# Fitting a minibinder to the aromatic rings and charges of a core-binding domain

A surface that mixes aromatic rings with positive charges asks two things of a binder. The rings are best covered by greasy side chains, while the charged groups need either water or a polar partner. The site on the core-binding (CB) domain-containing protein from Kiritimatiellales posed this problem, with tryptophans and tyrosines set among arginines and lysines. All structures and binding effects described here were computed, not measured.

Target sequence: MAKEHVKRKMSGKEQVFWGKYAEKLAKYGVSGRNAEWHVRRAQEFVYGLDGLKLNAVSSAYLDSYLDVLGRTPGFKVWQLRQVIYALRILFLEMTELDWPAAYDWKKGSGRLIRHFGIQLPWQAVF

Starting minibinder: MAAFAATGAGLSPAERRRLRRMRREMMEYERRRRGASEEAVEEFEMMLNTMEPEELLAAYRYFKSKQQ

The two are predicted to dock like this:
Amino acid sequence: MAKEHVKRKMSGKEQVFWGKYAEKLAKYGVSGRNAEWHVRRAQEFVYGLDGLKLNAVSSAYLDSYLDVLGRTPGFKVWQLRQVIYALRILFLEMTELDWPAAYDWKKGSGRLIRHFGIQLPWQAVF
Amino acid sequence: MAAFAATGAGLSPAERRRLRRMRREMMEYERRRRGASEEAVEEFEMMLNTMEPEELLAAYRYFKSKQQ
């Protein structure tokens, strides 16, 4: 499946890590298909670090990652929100970094049109 | 969900049930509307699940207004 493309043998540490991440999702009320998507988004980020350790990631790196996604043709706003939600939990619960607590997680979400009289993404569906 | 405080924190169980019912109603319409594939319905569900309660209420009001 999607995880197979990163494939070399997943270490026992990796298995424990993702198991713990999934436990944290449940504590945040994220379950079912939504949890599957959160894990997928977090793994895409982590395995894209290409040797950079998660505890070494800067807020500037995260800013750049989200900017690239936001400018990617075909990447929808709701998908970007999923990434932001998944990474917030990842950084707050699975790292020892200090900056995630002060990070503006709504900055990337600001790409969505708010409902205060501005066009909402869902209006094109109805 | 404390992690999603901007999106749903502080809702009572009754409010969460109402939002869930609104999403379900809109999903049922989407399933019928165009013979939508299971993949399209899942995308629609995921989109609804990323909406803040205020956004979801606005979408629901628009949806109901179009059923008249």

The binder had 68 residues and three helices. Its second helix lay against the target's Trp37 and Trp78, all three helices helped cover the target's tail between Trp122 and Phe126, and its N-terminal loop reached toward the target's Tyr28 and Tyr85. Each variant was built from and compared with the parent, meaning the best design up to that point.

## Arg43 and Tyr44

Arginine in place of Glu43, with tyrosine in place of Phe44, was expected to hurt. The binder's Glu43 had formed a salt bridge with the target's Lys76 and leaned on Trp78, while its Phe44 lay against the target's Val125 and Phe126. The variant could not be docked reliably. Either the reversed charge or the hydroxyl added at a greasy contact could have been responsible.

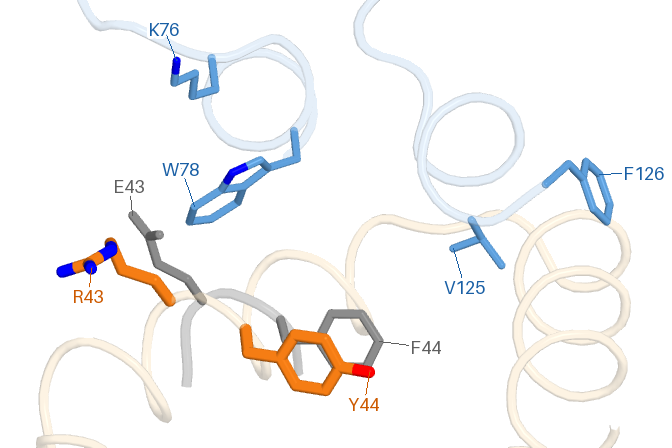
Arginine in place of Glu43 and tyrosine in place of Phe44 near the target's Lys76, Trp78, Val125 and Phe126, with old side chains gray, new ones orange and target residues blue. Only one of the repeated predictions is pictured each time, with dashes for its possible hydrogen bonds; the text follows the consensus of the predictions, so the two can differ.

## Gln46

Glutamine in place of Met46, in the second helix, was expected to make little difference. Like methionine, it rested on the target's Trp37 and Trp78, and its amide added a hydrogen bond to Gln82. That bond may only have repaid the cost of taking a polar group out of water. The parent stayed.

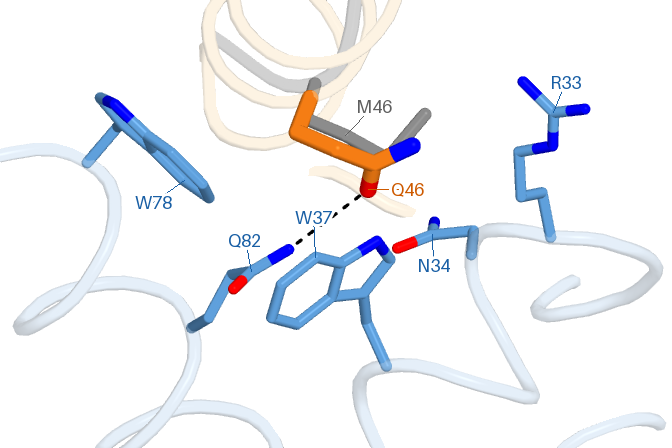
Glutamine in place of Met46, with the target's Arg33, Asn34, Trp37, Trp78 and Gln82.

## Glu9

Glutamate in place of Ala9, in the N-terminal loop, was expected to help. Alanine had made no lasting contact. The longer side chain lay against the target's Tyr28 and formed a salt bridge with Arg88, plausibly tethering the loop. This variant became the parent.

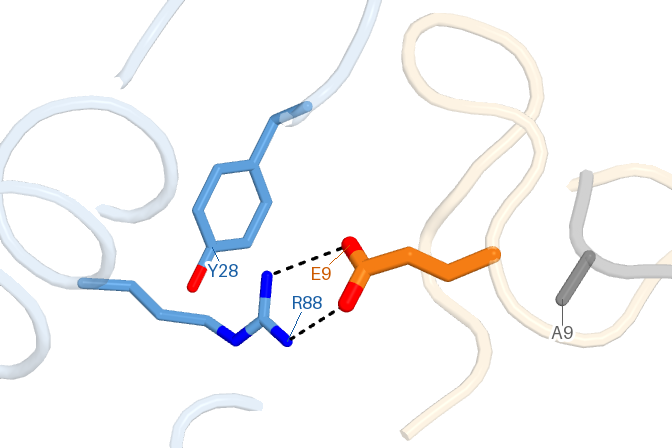
Glutamate in place of Ala9, with the target's Tyr28 and Arg88.

## Gly9

Glycine in place of Glu9 was expected to hurt. With no side chain, the position lost both Tyr28 and Arg88 on the target, and a salt bridge between the binder's Glu52 and the target's Lys106 also disappeared. The parent kept its glutamate.

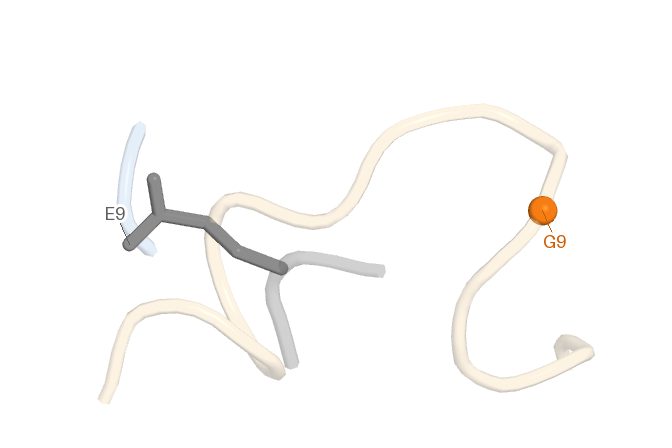
Glycine in place of Glu9, with the old binder laid onto the new pose and no target residue near enough to draw.

## Gln46, Glu47 and Ser58

Together, glutamine in place of Met46, glutamate in place of Met47 and serine in place of Ala58 were expected to hurt. The binder's Met47 had spanned the target's Trp78, Pro121 and Trp122, but glutamate kept only Trp78. Gln46 again bonded to the target's Gln82, and Ser58 settled against Trp122. A charge among nonpolar rings was the likeliest cause, though it was not tested alone.

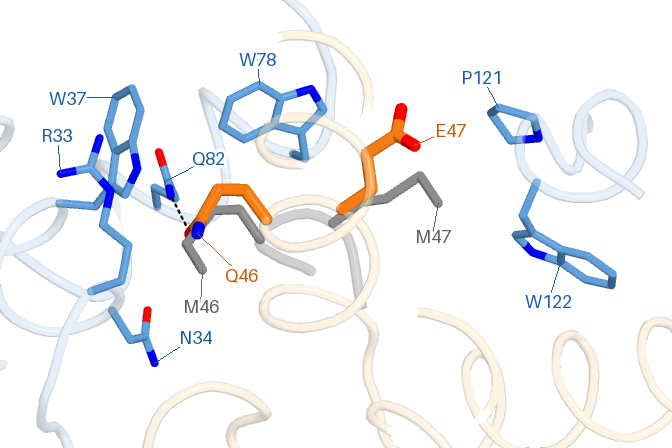
Glutamine in place of Met46 and glutamate in place of Met47, with target residues including Trp37, Trp78, Pro121 and Trp122.

## Gln46 alongside Glu9

Glutamine in place of Met46, now on the parent carrying Glu9, was expected to leave binding about the same. It gained the hydrogen bond to the target's Gln82 but gave up methionine's contacts with Arg33 and Asn34, and the binder's Phe44 slipped off the target's Val125. The substitution was not kept.

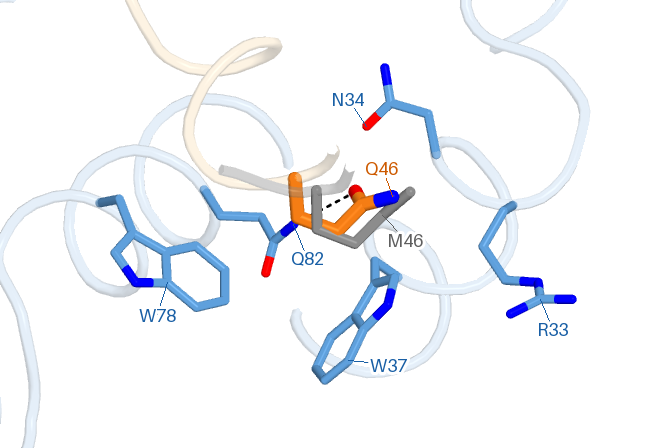
Glutamine in place of Met46 on the Glu9 parent, with the target's Arg33, Asn34, Trp37, Trp78 and Gln82.

## Asn26, Asp42 and Asp51

Asparagine in place of Met26, aspartate in place of Glu42 and aspartate in place of Met51 were expected to hurt badly. The two methionines had covered the target's Phe126 and Trp122, and Glu42 had made a salt bridge with the target's Arg33 and a hydrogen bond to Trp37. No dependable pose emerged. Short polar side chains probably covered the rings poorly, and Asp42 may have fallen short of its partners.

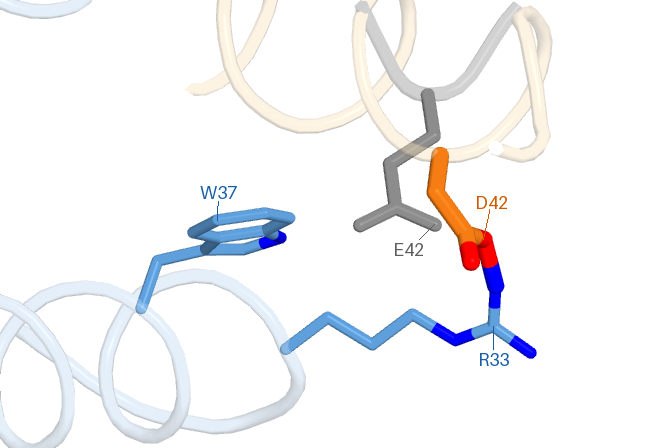
Aspartate in place of Glu42, with the target's Arg33 and Trp37.

## Ile26, Phe55 and Asp62

A large setback was expected from isoleucine in place of Met26, phenylalanine in place of Glu55 and aspartate in place of Tyr62. In the parent, Met26 touched the target's Phe126, and Tyr62 covered both that ring and Trp122. Glu55 paired with the target's Arg81, lay against Leu112 and Ile113, and hydrogen-bonded to the Ile113 backbone. The variant's placement was too uncertain to show which change mattered.

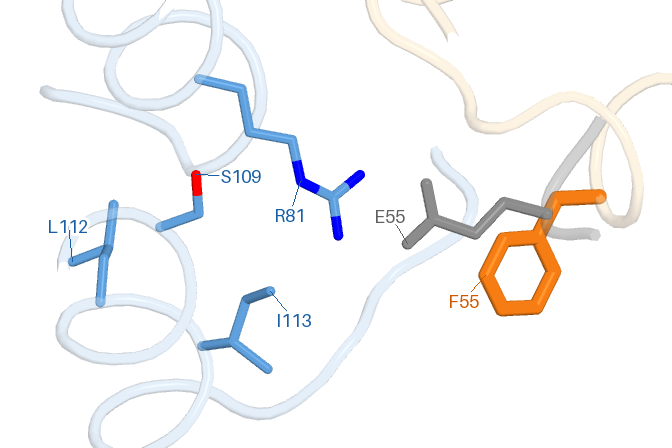
Phenylalanine in place of Glu55, with the target's Arg81, Ser109, Leu112 and Ile113.

## Lys55

On its own, lysine in place of Glu55 was expected to hurt severely. The parent's salt bridge from the third helix to the target's Arg81 was no longer possible, and the model found no convincing way to seat the binder. A positive charge facing arginine would explain this.

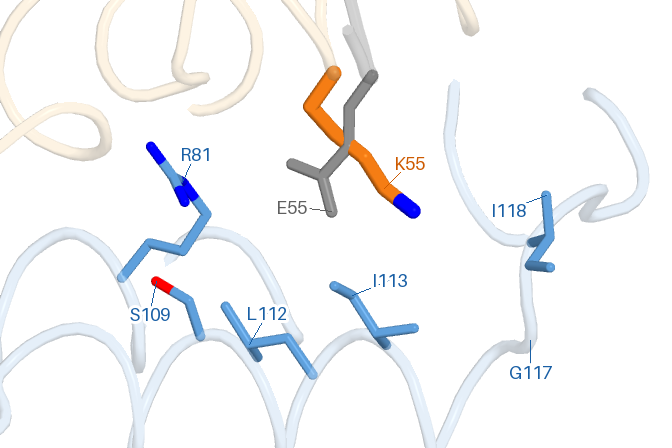
Lysine in place of Glu55, with target residues including Arg81, Leu112 and Ile113.

## Phe45 and Asp55

Phenylalanine in place of Glu45, with aspartate in place of Glu55, was also expected to hurt a great deal. Neither residue at binder position 45 engaged the target. Asp55 kept the negative charge but lost the target's Arg81, Leu112 and Ile113, merely grazing Trp122. The binder's Phe44 and Thr50 also lost packing against the target's Val125 and Tyr85, respectively. Aspartate is one carbon shorter than glutamate, so reach may have mattered as well as charge.

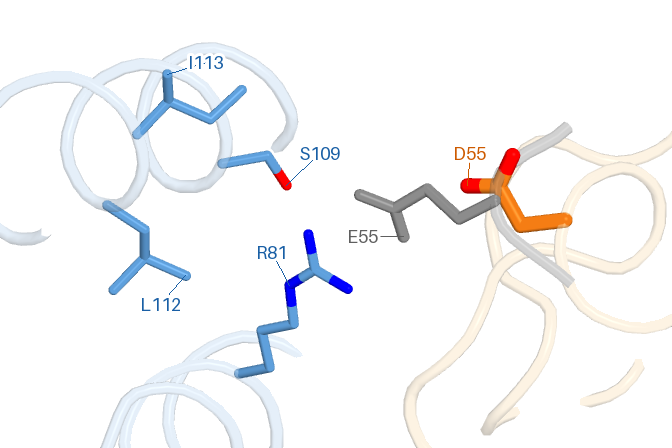
Aspartate in place of Glu55, with the target's Arg81, Ser109, Leu112 and Ile113.

## Phe52 and Asp55

Phenylalanine in place of Glu52 and aspartate in place of Glu55 were expected to hurt sharply. The two glutamates had formed salt bridges with the target's Lys106 and Arg81, respectively. Removing one acid and shortening the other left no trustworthy pose, perhaps because both pairings failed.

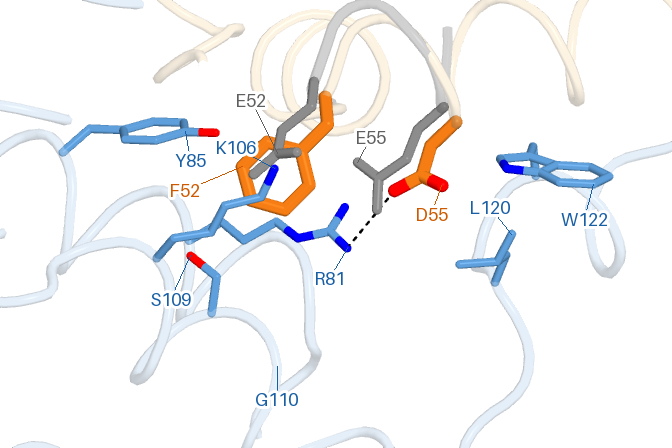
Phenylalanine in place of Glu52 and aspartate in place of Glu55, with target residues including Arg81, Lys106 and Trp122.

## Phe9, Gln45 and Pro50

Phenylalanine in place of Glu9, glutamine in place of Glu45 and proline in place of Thr50 were expected to hurt heavily. Glu45 had held no target partner, but Glu9 had paired with the target's Arg88, and Thr50 had met Arg81 and Tyr85 through packing and backbone hydrogen bonds. The complex could not be modelled with confidence. Phenylalanine cannot form a salt bridge, and proline may have distorted the end of the second helix.

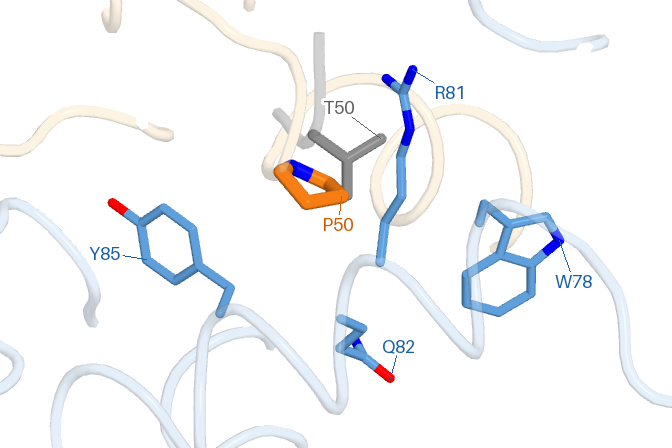
Proline in place of Thr50, with the target's Trp78, Arg81, Gln82 and Tyr85.

## Trp9 and Leu63

Tryptophan in place of Glu9, with leucine in place of Phe63, was expected to hurt. Trp9 lay against the target's Lys27 and Tyr28 but gave up Arg88, while Leu63 failed to keep phenylalanine's contact with the target's Phe126. The bridge from the binder's Glu52 to the target's Lys106 went too. The new packing apparently could not offset these losses.

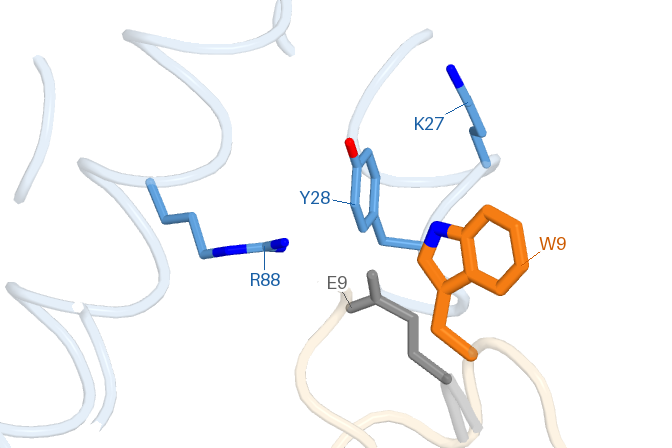
Tryptophan in place of Glu9, with the target's Lys27, Tyr28 and Arg88.

## Tyr7, Gln46 and Ser58

Tyrosine in place of Thr7, glutamine in place of Met46 and serine in place of Ala58 were expected to help greatly. Threonine had touched the target's Tyr28, whereas Tyr7 nestled against Val30, His38 and Tyr85 and hydrogen-bonded to His38. Gln46 bonded to the target's Gln82 as before, and Ser58, like alanine, only brushed Trp122.

The pose shifted. The binder's Glu9 traded the target's Tyr28 for packing and a hydrogen bond with Tyr85, and the binder's Glu43 lost its bridge to Lys76. Since Gln46 alone had been neutral, Tyr7 was the most plausible source of the gain, although no variant isolated it. All three substitutions passed into the new parent.

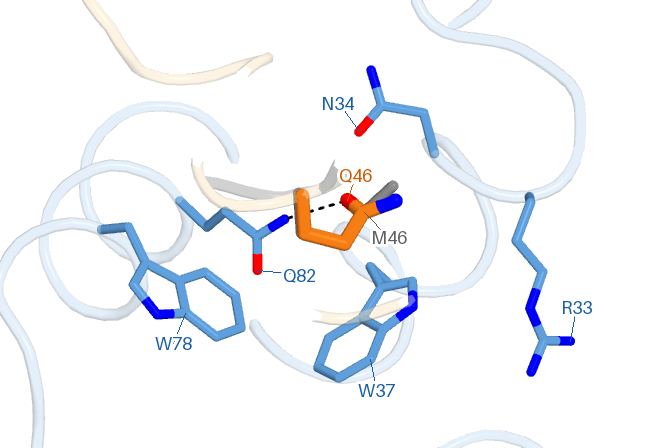
Glutamine in place of Met46 in this variant, with the target's Arg33, Asn34, Trp37, Trp78 and Gln82.

## Val27 and Met30

Valine in place of Met27 and methionine in place of Glu30, both in the first helix, were expected to help. Binder position 27 had no steady target contact either way, but Met30 reached the target's Val125, which glutamate had not. The binder's own Arg33 also came to lie against Val125 and hydrogen-bond to its backbone. Fuller coverage of the target's tail may explain the gain, and the pair was carried forward.

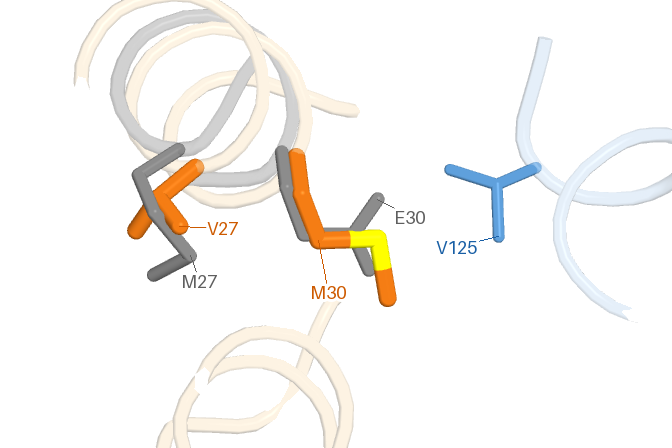
Valine in place of Met27 and methionine in place of Glu30, with the target's Val125.

## Phe9, His49 and Val62

Phenylalanine in place of Glu9, histidine in place of Asn49 and valine in place of Tyr62 were expected to hurt badly. Phe9 touched the target's Tyr28 but lost Tyr85 and Arg88. Val62 kept the target's Trp122 while losing Gln123 and Phe126, and the binder's Met30 and Arg33 stopped packing against Val125. His49 made firmer contact with the target's Asn34, which seemed small compensation.

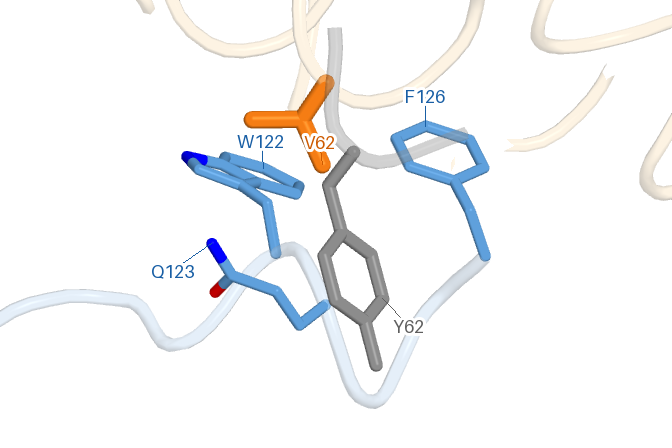
Valine in place of Tyr62, with the target's Trp122, Gln123 and Phe126.

## Pro7, Gln51 and Thr59

Proline in place of Tyr7, glutamine in place of Met51 and threonine in place of Ala59 were expected to hurt greatly. Pro7 kept the target's Tyr85 but lost Val30 and His38, and the binder's Glu9 let go of Tyr85. Gln51 only skimmed the target's Arg81 and Trp122, where methionine had sat firmly on the tryptophan. Thr59 added a contact with the target's Phe126, but the losses at the other two positions probably outweighed it.

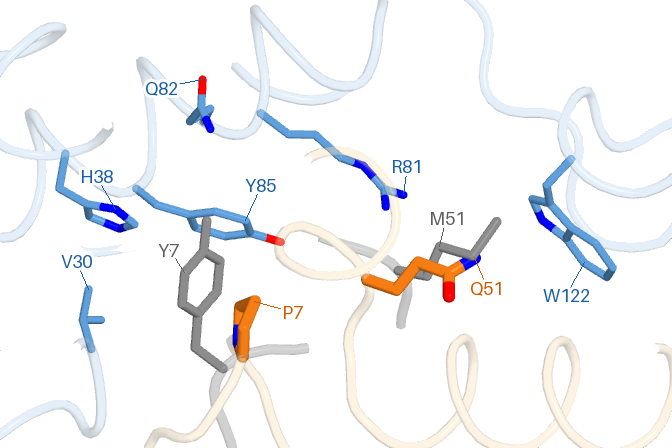
Proline in place of Tyr7 and glutamine in place of Met51, with target residues including Val30, His38, Tyr85 and Trp122.

## What the predictions favored

The best design carried Tyr7, Glu9, Val27, Met30, Gln46 and Ser58. It had a confidently modelled interface and was predicted to bind far better than the start.

Final minibinder: MAAFAAYGEGLSPAERRRLRRMRREMVEYMRRRRGASEEAVEEFEQMLNTMEPEELLSAYRYFKSKQQ

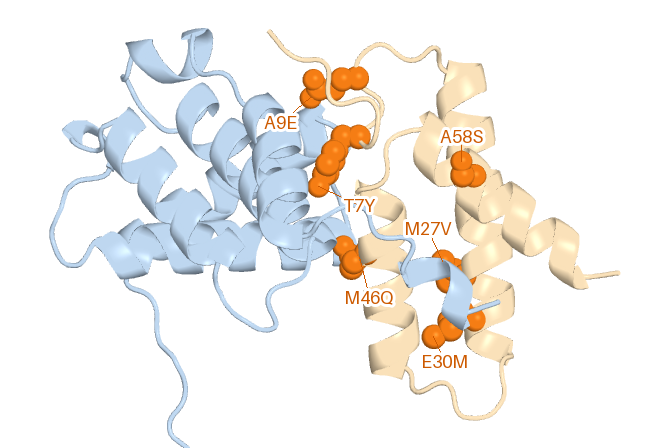
The final complex, with the target pale blue, the binder pale orange and side chains that differ from the start as orange spheres.

The predictions favored glutamates facing the target's positive charges. The clearest cases, each tested alone, were the binder's Glu9 against Arg88 and its Glu55 against Arg81. Glu42 and Glu52 similarly paired with the target's Arg33 and Lys106.

Elsewhere they favored large aromatic or greasy side chains, though this evidence came from combined substitutions. In the binder's loop, Phe4 and Tyr7 flanked the target's Tyr85, with Tyr7 also bonding to His38. The binder's Met26, Met30, Phe44, Met47, Met51, Tyr62 and Phe63 covered the target's tail from Pro121 to Phe126. Binder position 46, against the target's Trp37 and Trp78, accepted methionine or glutamine.

On these predictions, a designer should avoid losing the acid at binder position 9, reversing or shortening the one at 55, putting proline at 7 or 50, and placing small or acidic side chains where long greasy ones or rings covered the target's Trp122 and Phe126.